# Side chains at the interface of a minibinder and a DUF4252 protein

The starting design is a helical minibinder of 82 residues that lies across the strands of a DUF4252 domain-containing protein. All structures and binding effects described here are computed, and none has been measured.

Target sequence: MSIKLLFVSFLISTISFSQVSKSSGLYFAKEFSKDQALYKAKDYVMKHVIGIEEKLIKFDIDPLAAASSGELTSLVYGCDEKNLSGLILGFYGNRWNDAGVIYQAYAFKNLPKDKALEILSKLDRYIDDESKYLSADSDNNNIFFQYDDMTFLIYRDGSVKIRVFWNGFDSEWESTAFGRTKRRFERKIKN

Starting binder: MRELVRLLAQISGLSEEQVREIIRYSRENQGGFPKDVAVHIIYRYLKKLGRKYGISPEQVQAMRRFWRQNYDELMDPAADDS

Folding the sequences together gives this model.
């Protein structure tokens, strides 16, 4: 076996840690039970953030908020033994493949504590600072930027909306769900 | 490009002239965004047109899918030269 083939396999496996999953039960919040969404988030954190070990590992994970559509959820996790904590964004629903075809899937984005605090603060600051611009011409005025492998689009459509693009997902994070996420994450992670 | 305009007109029930104007507007206003972002902004525009011209939500979704599948040609200004 060539070392190059081993490295390619390892890189592919590392990239696939995003773990996009197809599901016939494609709806969430309304048709995908909260218990199943939480279970899948716990499974992701155990397997891909903490790592499964044969010894006892204590960790916590708590839901923070869900977008009203059910397409985006947020959770906080912590594992003192490994000095790990952060924010999980759960994406559910429509995912675009490379051919431009939609299929139903779910996946989780891990944002370690410092990245989570940075992006939550940046989003909050941009919304506050640009509130007047977004309202002046809600049809045409947009704010967009990239952070990590995520892209954010902010605009006003009645209220301020955050559209999050990641790993083929395209999910709305309305301002109230965003606000709950930031407040609850910051309160939880302070300690 | 001519075939994409004809197909979008079939999908939407709009004239080819109307479709060309939608493509032109989209290029002028959304061409600087990453593909995923641009398609979402175009989709918002198409929904407003759907309410104005009586295009069904199903037709608007079909136009969105078509735009995503054919994005490079629809959004490339050089495609009009063919």
């Amino acid at each position: 076996m060539s070392i190059k083939l081993l490295f390619v396999s390892f890189l592919i496996s590392t990239i696939s840690f995003s773990q996009v999953s197809k599901s016939s039960g494609l709806y969430f919040a309304k048709e995908f039970s909260k218990d199943q969404a939480l279970y899948k988030a716990k499974d992701y954190v155990m397997k891909h953030v903490i790592g499964i070990e044969e010894k006892l590992i204590k960790f916590d994970i708590d839901p923070l908020a869900a977008a009203s559509s059910g397409e985006l959820t947020s959770l906080v996790y912590g594992c003192d033994e490994k000095n790990l904590s952060g924010l999980i964004l759960g994406f559910y629903g429509n995912r675009w493949n490379d051919a431009g075809v939609i299929y139903q899937a779910y996946a989780f984005k891990n944002l370690p504590k410092d990245k989570a605090l940075e992006i939550l603060s940046k989003l909050d600051r941009y919304i506050d600072d640009e509130s007047k611009y977004l309202s002046a011409d809600s049809d045409n005025n947009n704010i967009f930027f990239q952070y990590d492998d995520m892209t954010f689009l902010i605009y006003r459509d009645g209220s301020v909306k955050i559209r999050v693009f990641w790993n083929g997902f395209d999910s709305e994070w309305e301002s109230t769900a965003f606000g709950r996420t930031k407040r609850r994450f910051e309160r939880k992670i302070k300690n | 490009m001519r075939e994409l305009v004809r197909l979008l007109a079939q999908i939407s029930g709009l004239s080819e002239e109307q479709v060309r104007e939608i493509i032109r507007y989209s290029r002028e206003n959304q061409g600087g965004f990453p593909k995923d972002v641009a398609v979402h902004i175009i989709y918002r525009y198409l929904k407003k047109l759907g309410r104005k011209y009586g295009i069904s939500p199903e037709q608007v979704q079909a136009m969105r899918r078509f735009w995503r599948q054919n994005y490079d040609e629809l959004m490339d200004p050089a495609a009009d030269d063919s």

Binder helix 3 forms the middle of the interface. Its Asp36, Val37, His40, Ile41 and Arg44 cover a patch made of target Leu153, Tyr155, Arg163 and Phe165, and its Lys48 forms a salt bridge with target Asp139. Nearby, binder Phe33 and Pro34 rest on target Phe144, and binder Tyr25 hydrogen bonds to target Asn140. From helix 4, binder Arg64, Arg65 and Arg68 gather around target Trp96.

Each step is compared with the parent sequence, meaning the best design up to that point.

## 1. Pro34Asn + Arg64Trp

This pair is predicted to bind far worse and is dropped. In the parent, binder Pro34 touches target Phe144, while binder Arg64 lies against target Trp96 and pairs with Asp170, close to the like-charged Arg163. The variant has no reliable placement on the target. Losing either the rigid loop residue or the salt bridge could be responsible.

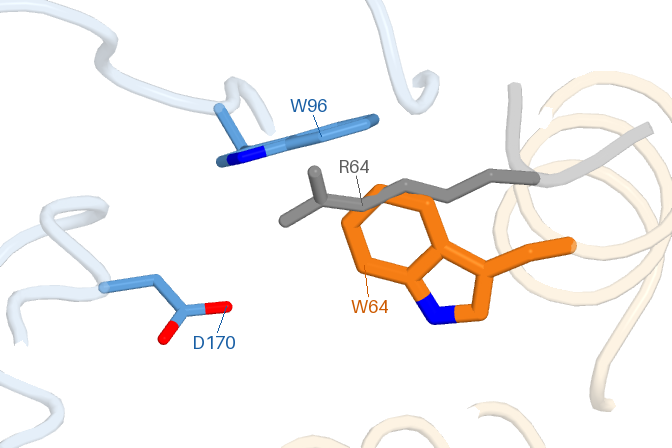
Arg64Trp beside target Trp96 and Asp170, with the old side chain gray, the new one orange and target residues blue. In every panel, a dashed line is a polar contact in that particular model; some don't hold up in repeat predictions, and the text doesn't count them.

## 2. Arg44Pro

Arg44Pro alone is predicted to be severely damaging. The binder's arginine lies along target Tyr155, and with proline no dependable complex emerges. Proline lacks both arginine's reach and the backbone NH that a helix uses for hydrogen bonding, so it may distort helix 3 as well as remove a contact.

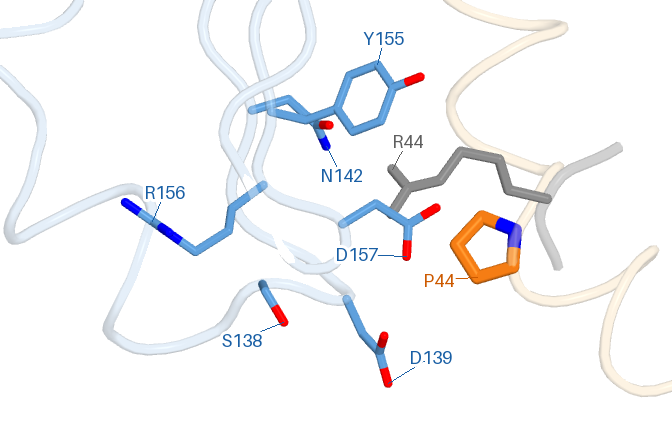
Arg44Pro near target Ser138, Asp139, Tyr155 and Arg156.

## 3. Val37Phe + Arg44Trp + Arg64Tyr + Arg65Leu

Computed binding goes down sharply, so the parent stays. Binder Val37 normally sits on target Leu153 and Phe165, and the replaced arginines meet target Tyr155, Trp96 and Asp170. Where the variant sits is uncertain. Aromatic rings may crowd the interface, and tyrosine cannot keep the salt bridge to Asp170, but these effects cannot be separated.

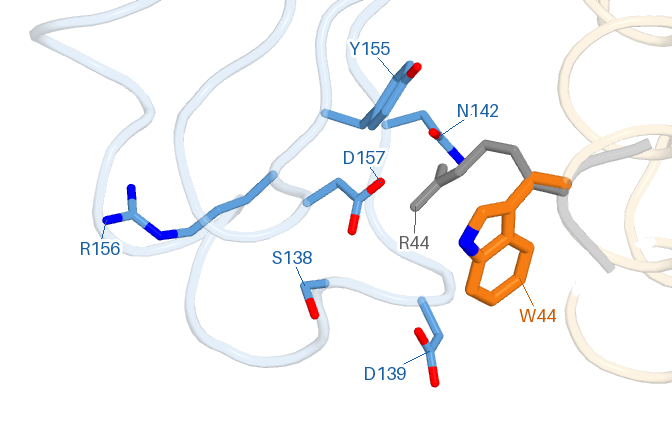
Arg44Trp, with the variant laid onto the parent's pose, near target Ser138, Asn142, Tyr155 and Arg156.

## 4. Ile55Met

With Ile55Met, predicted binding is essentially unchanged. Neither side chain at this binder loop position keeps in contact with the target, which probably explains the tolerance. Elsewhere, binder Arg44 gains a hydrogen bond to the backbone of target Ser138, without evident benefit. The mutation is not carried forward.

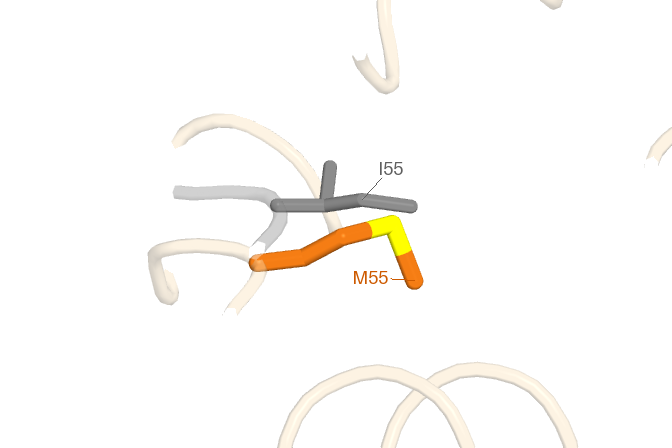
Ile55Met, with no target residue close enough to be drawn.

## 5. Val37Trp + Ile41Leu + Arg65Glu + Arg68Ile

These mutations are predicted to impair binding greatly, and the set is discarded. In the parent, binder Val37 and Ile41 share target Leu153, while binder Arg65 and Arg68 share target Trp96. The variant's contacts cannot be assigned with confidence. Tryptophan may be too large for the space valine occupies, though any of the other changes could contribute.

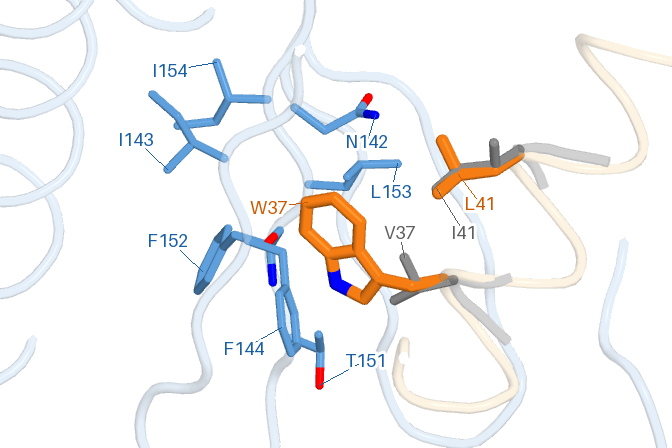
Val37Trp + Ile41Leu, with the variant laid onto the parent's pose, near target Asn142, Phe144, Thr151 and Leu153.

## 6. Val37Met + Ile41Leu

Predicted binding is strongly reduced, and the starting design remains the parent. Its Val37 and Ile41 cover the hydrophobic patch around target Leu153, whereas the variant finds no well-defined position. Both replacements are also hydrophobic, which suggests that side-chain shape matters at one or both sites.

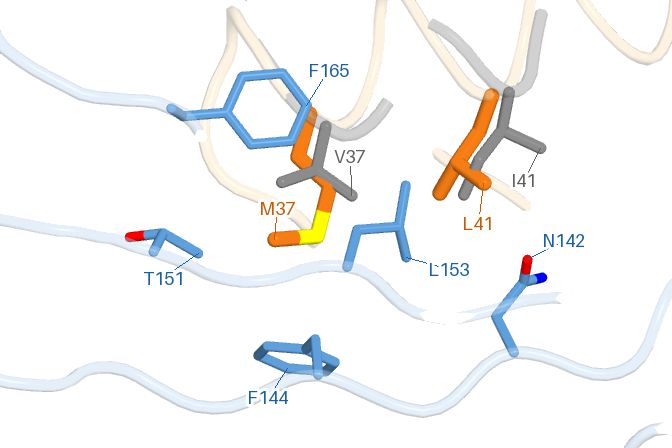
Val37Met + Ile41Leu facing target Phe144, Leu153 and Phe165.

## 7. Arg44Phe + Arg65Pro

This variant is predicted to bind much worse and is set aside. It replaces binder arginines that lean on target Tyr155 and Trp96, respectively, and yields no trustworthy complex. Proline may disrupt helix 4, and a rigid phenyl ring may be a poor substitute for the flexible, polar Arg44.

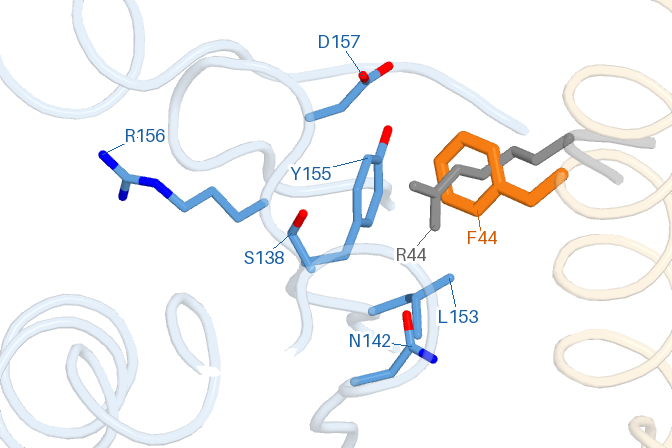
Arg44Phe near target Ser138, Asn142, Tyr155 and Arg156.

## 8. Tyr25Leu + Val37Phe + Arg64Lys + Arg68Pro

The combination is predicted to be highly damaging, leaving the parent in place. No clear binding position remains, so the explanation must be inferred from the old contacts. Leucine cannot make binder Tyr25's hydrogen bond to target Asn140, phenylalanine adds bulk over target Leu153, and proline enters helix 4 beside target Trp96 and Gly100. Lysine keeps the charge that pairs with target Asp170, but changes its geometry.

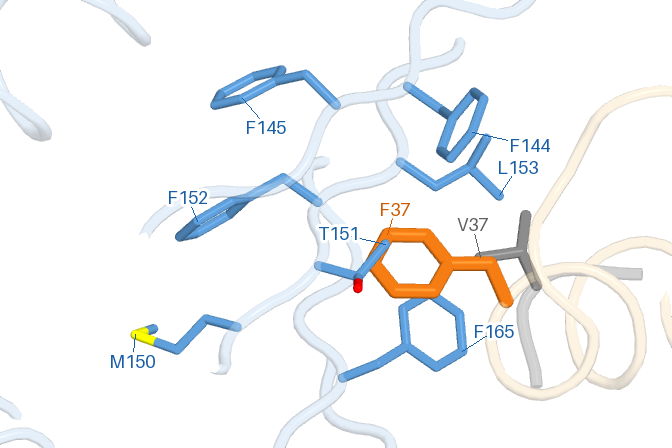
Val37Phe, with the variant laid onto the parent's pose, near target Phe144, Thr151, Leu153 and Phe165.

## 9. His40Phe

His40Phe is predicted to improve binding, and it enters the parent sequence. Binder His40 hydrogen bonds to target Tyr155 and rests against Arg163 and Phe165. Phenylalanine gives up that bond but nestles against all these residues and also reaches target Leu153. Binder Arg44, meanwhile, gains a hydrogen bond to the backbone of target Arg156.

Because the mutation stands alone, it earns the credit. The likely reason is that a nonpolar ring suits this largely hydrophobic patch well enough to outweigh the lost hydrogen bond.

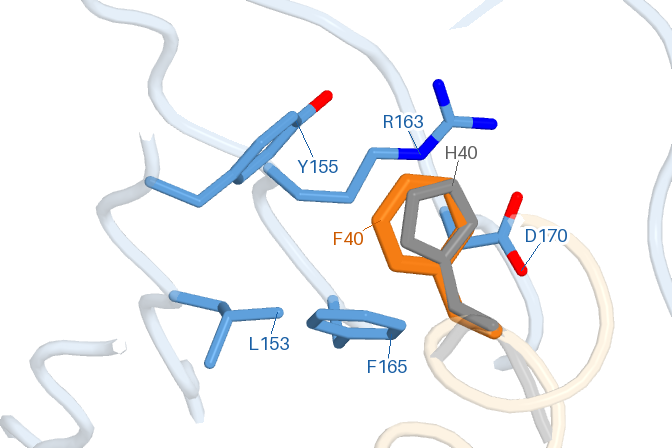
His40Phe among target Leu153, Tyr155, Arg163 and Phe165.

## 10. Ile41Met + Arg65Glu

Computed binding goes up, and both mutations join the parent sequence. Binder Ile41 sits against target Leu153, whereas Met41 only grazes Leu153 and Asn142. Binder Glu65 keeps the arginine's contact with target Trp96 and adds Ile102. That added contact, or less crowding of positive charge on helix 4, could explain the gain, but neither mutation is tested alone. Arg65Glu also appears in step 5, so a poor result for a group need not condemn each member.

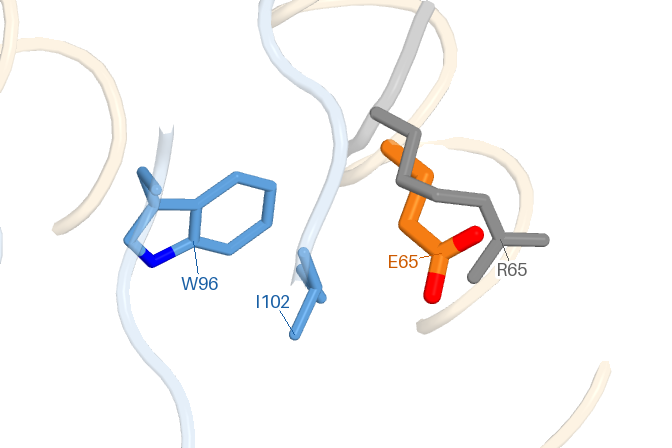
Arg65Glu beside target Trp96 and Ile102.

## 11. Glu65Ile

Glu65Ile is predicted to be tolerated, with no clear gain, so glutamate stays. Both binder side chains lie against target Trp96 and Ile102. Since a charged residue and a nonpolar one fare alike, covering this surface appears to matter more than carrying a negative charge.

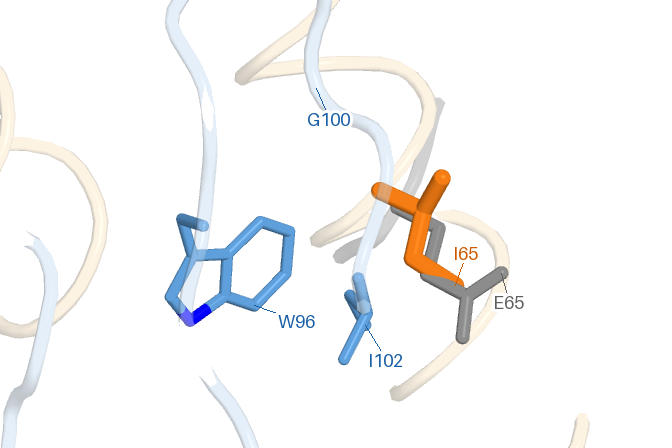
Glu65Ile beside target Trp96, Gly100 and Ile102.

## 12. Phe33Tyr + Glu65Ile

Predicted binding stays about level, and the parent is retained. Binder Tyr33 rests on target Phe144 as phenylalanine does, and binder Ile65 keeps the contacts with target Trp96 and Ile102. The binder shifts, bringing its Met41 more fully against target Asn142 and Leu153, but this closer contact brings no evident advantage.

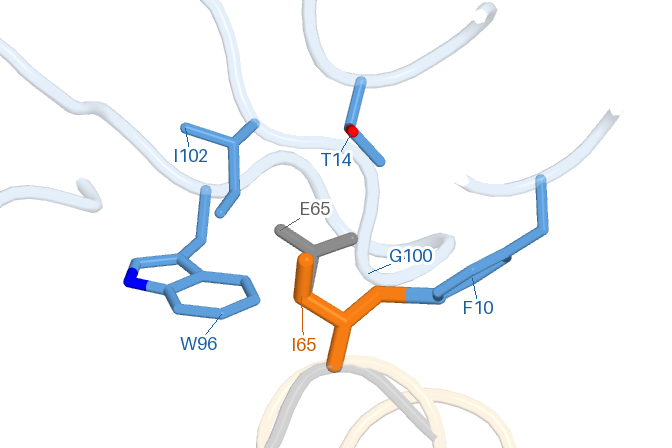
Glu65Ile, with the old binder laid onto the new pose, near target Trp96, Gly100 and Ile102.

## 13. Lys35Asn + Phe40Thr + Met41Phe + Arg68Lys

Together these are predicted to impair binding severely, and none is kept. In the parent, binder Lys35 and Met41 merely brush the target, binder Arg68 meets target Trp96 and Gly100, and binder Phe40 occupies the central patch. The variant cannot be placed reliably. Given step 9, exchanging the Phe40 ring for a small polar threonine is a plausible cause, although this step does not isolate it.

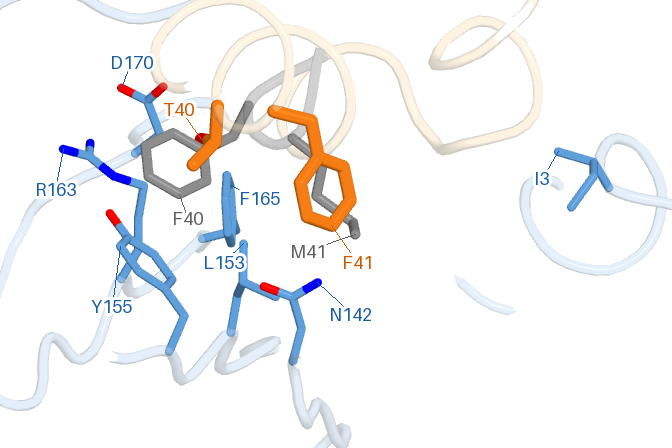
Phe40Thr + Met41Phe near target Asn142, Leu153, Tyr155, Arg163 and Phe165.

## 14. Tyr25Val + Arg44Met

Computed binding goes down steeply, and the pair is dropped. Binder Val25 loses touch with the target, giving up tyrosine's hydrogen bond to Asn140. In the current parent, binder Arg44 hydrogen bonds to target Asn142 and the backbone of Ser138 and Arg156, while lying along Tyr155. Met44 retains only the Tyr155 contact, and the binder moves. Methionine can mimic arginine's nonpolar stem but not its polar tip, so lost hydrogen bonds at either or both positions are a likely cause.

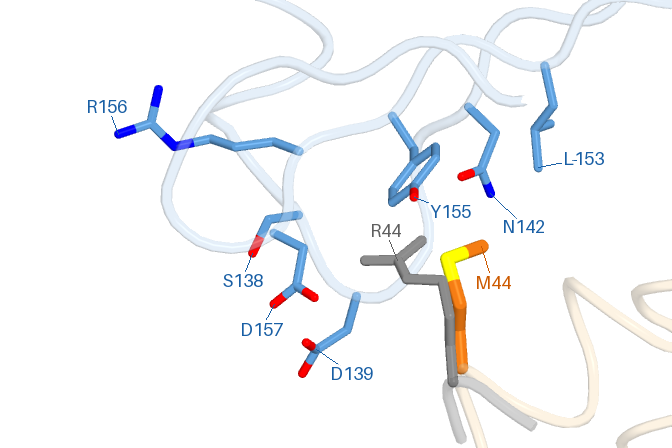
Arg44Met near target Ser138, Asn142, Tyr155 and Arg156.

## 15. Phe33Tyr + Met41Ile + Gln61Met + Glu65Ile

This set is predicted to be advantageous and is carried forward. The binder shifts, and its Tyr33 hydrogen bonds to target Asn142 while staying on Phe144. Binder Ile41, the starting residue, restores fuller contact with target Leu153. Binder Gln61 only skims target Ile102, whereas Met61 settles against Trp96, and binder Ile65 covers Trp96 and Ile102 as glutamate does.

Phe33Tyr + Glu65Ile makes little difference in step 12, so the gain seems to require Met41Ile, Gln61Met or both, perhaps in cooperation with that pair.

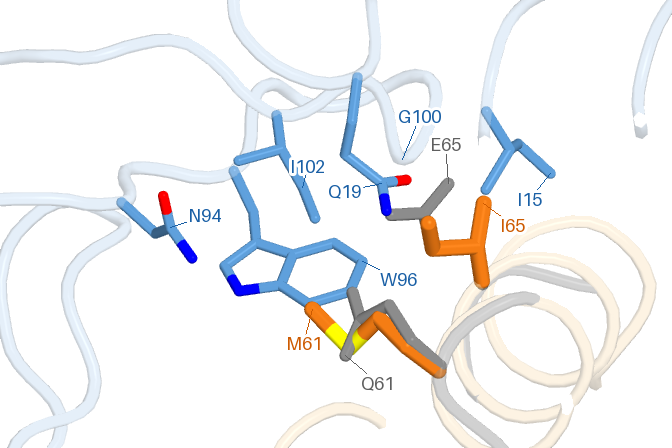
Glu65Ile + Gln61Met, with the old binder laid onto the new pose, near target Asn94, Trp96, Gly100 and Ile102.

## What this target wants from a binder

The best design overall comes from step 15 and is predicted to bind far better than the start, with a confidently modelled interface. Its net changes are Phe33Tyr + His40Phe + Gln61Met + Arg65Ile.

Final binder: MRELVRLLAQISGLSEEQVREIIRYSRENQGGYPKDVAVFIIYRYLKKLGRKYGISPEQVMAMRIFWRQNYDELMDPAADDS

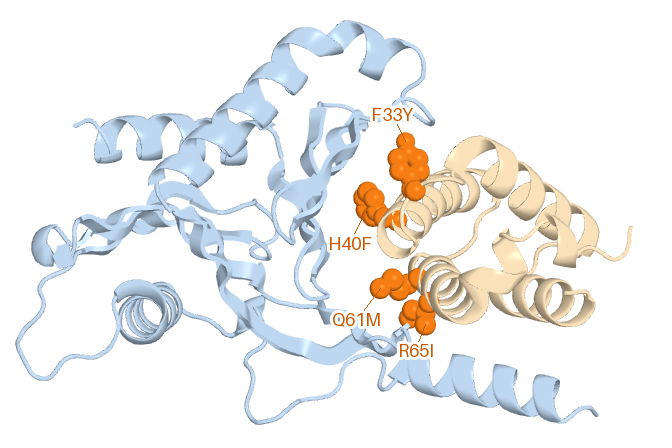
The whole final complex, with the target pale blue, the binder pale orange and side chains that differ from the start as orange spheres.

The predictions favor a closely fitted hydrophobic centre over target Leu153, Tyr155 and Phe165. Phenylalanine at binder position 40 has the most direct support. Beside it, position 37 appears to suit compact valine, while position 41 accepts isoleucine or methionine. Around target Trp96 and Ile102, the favored design presents Met61, Arg64, Ile65 and Arg68, with glutamate comparable at position 65 in step 11.

At the edges, the predictions favor keeping polar partners, especially binder Arg44, which reaches the target backbone. The best design also pairs binder Tyr25 with target Asn140, Lys48 with target Asp139 and Arg64 with target Asp170, and holds binder Tyr33 and Pro34 on target Phe144, though none of these is tested alone.

The changes to avoid are proline in the contacting helices, larger residues at binder position 37, a small polar residue at 40 and replacement of Arg44 or Arg64. Every variant with such a change is predicted to bind far worse, but apart from Arg44Pro, these warnings rest on mutations made in combination.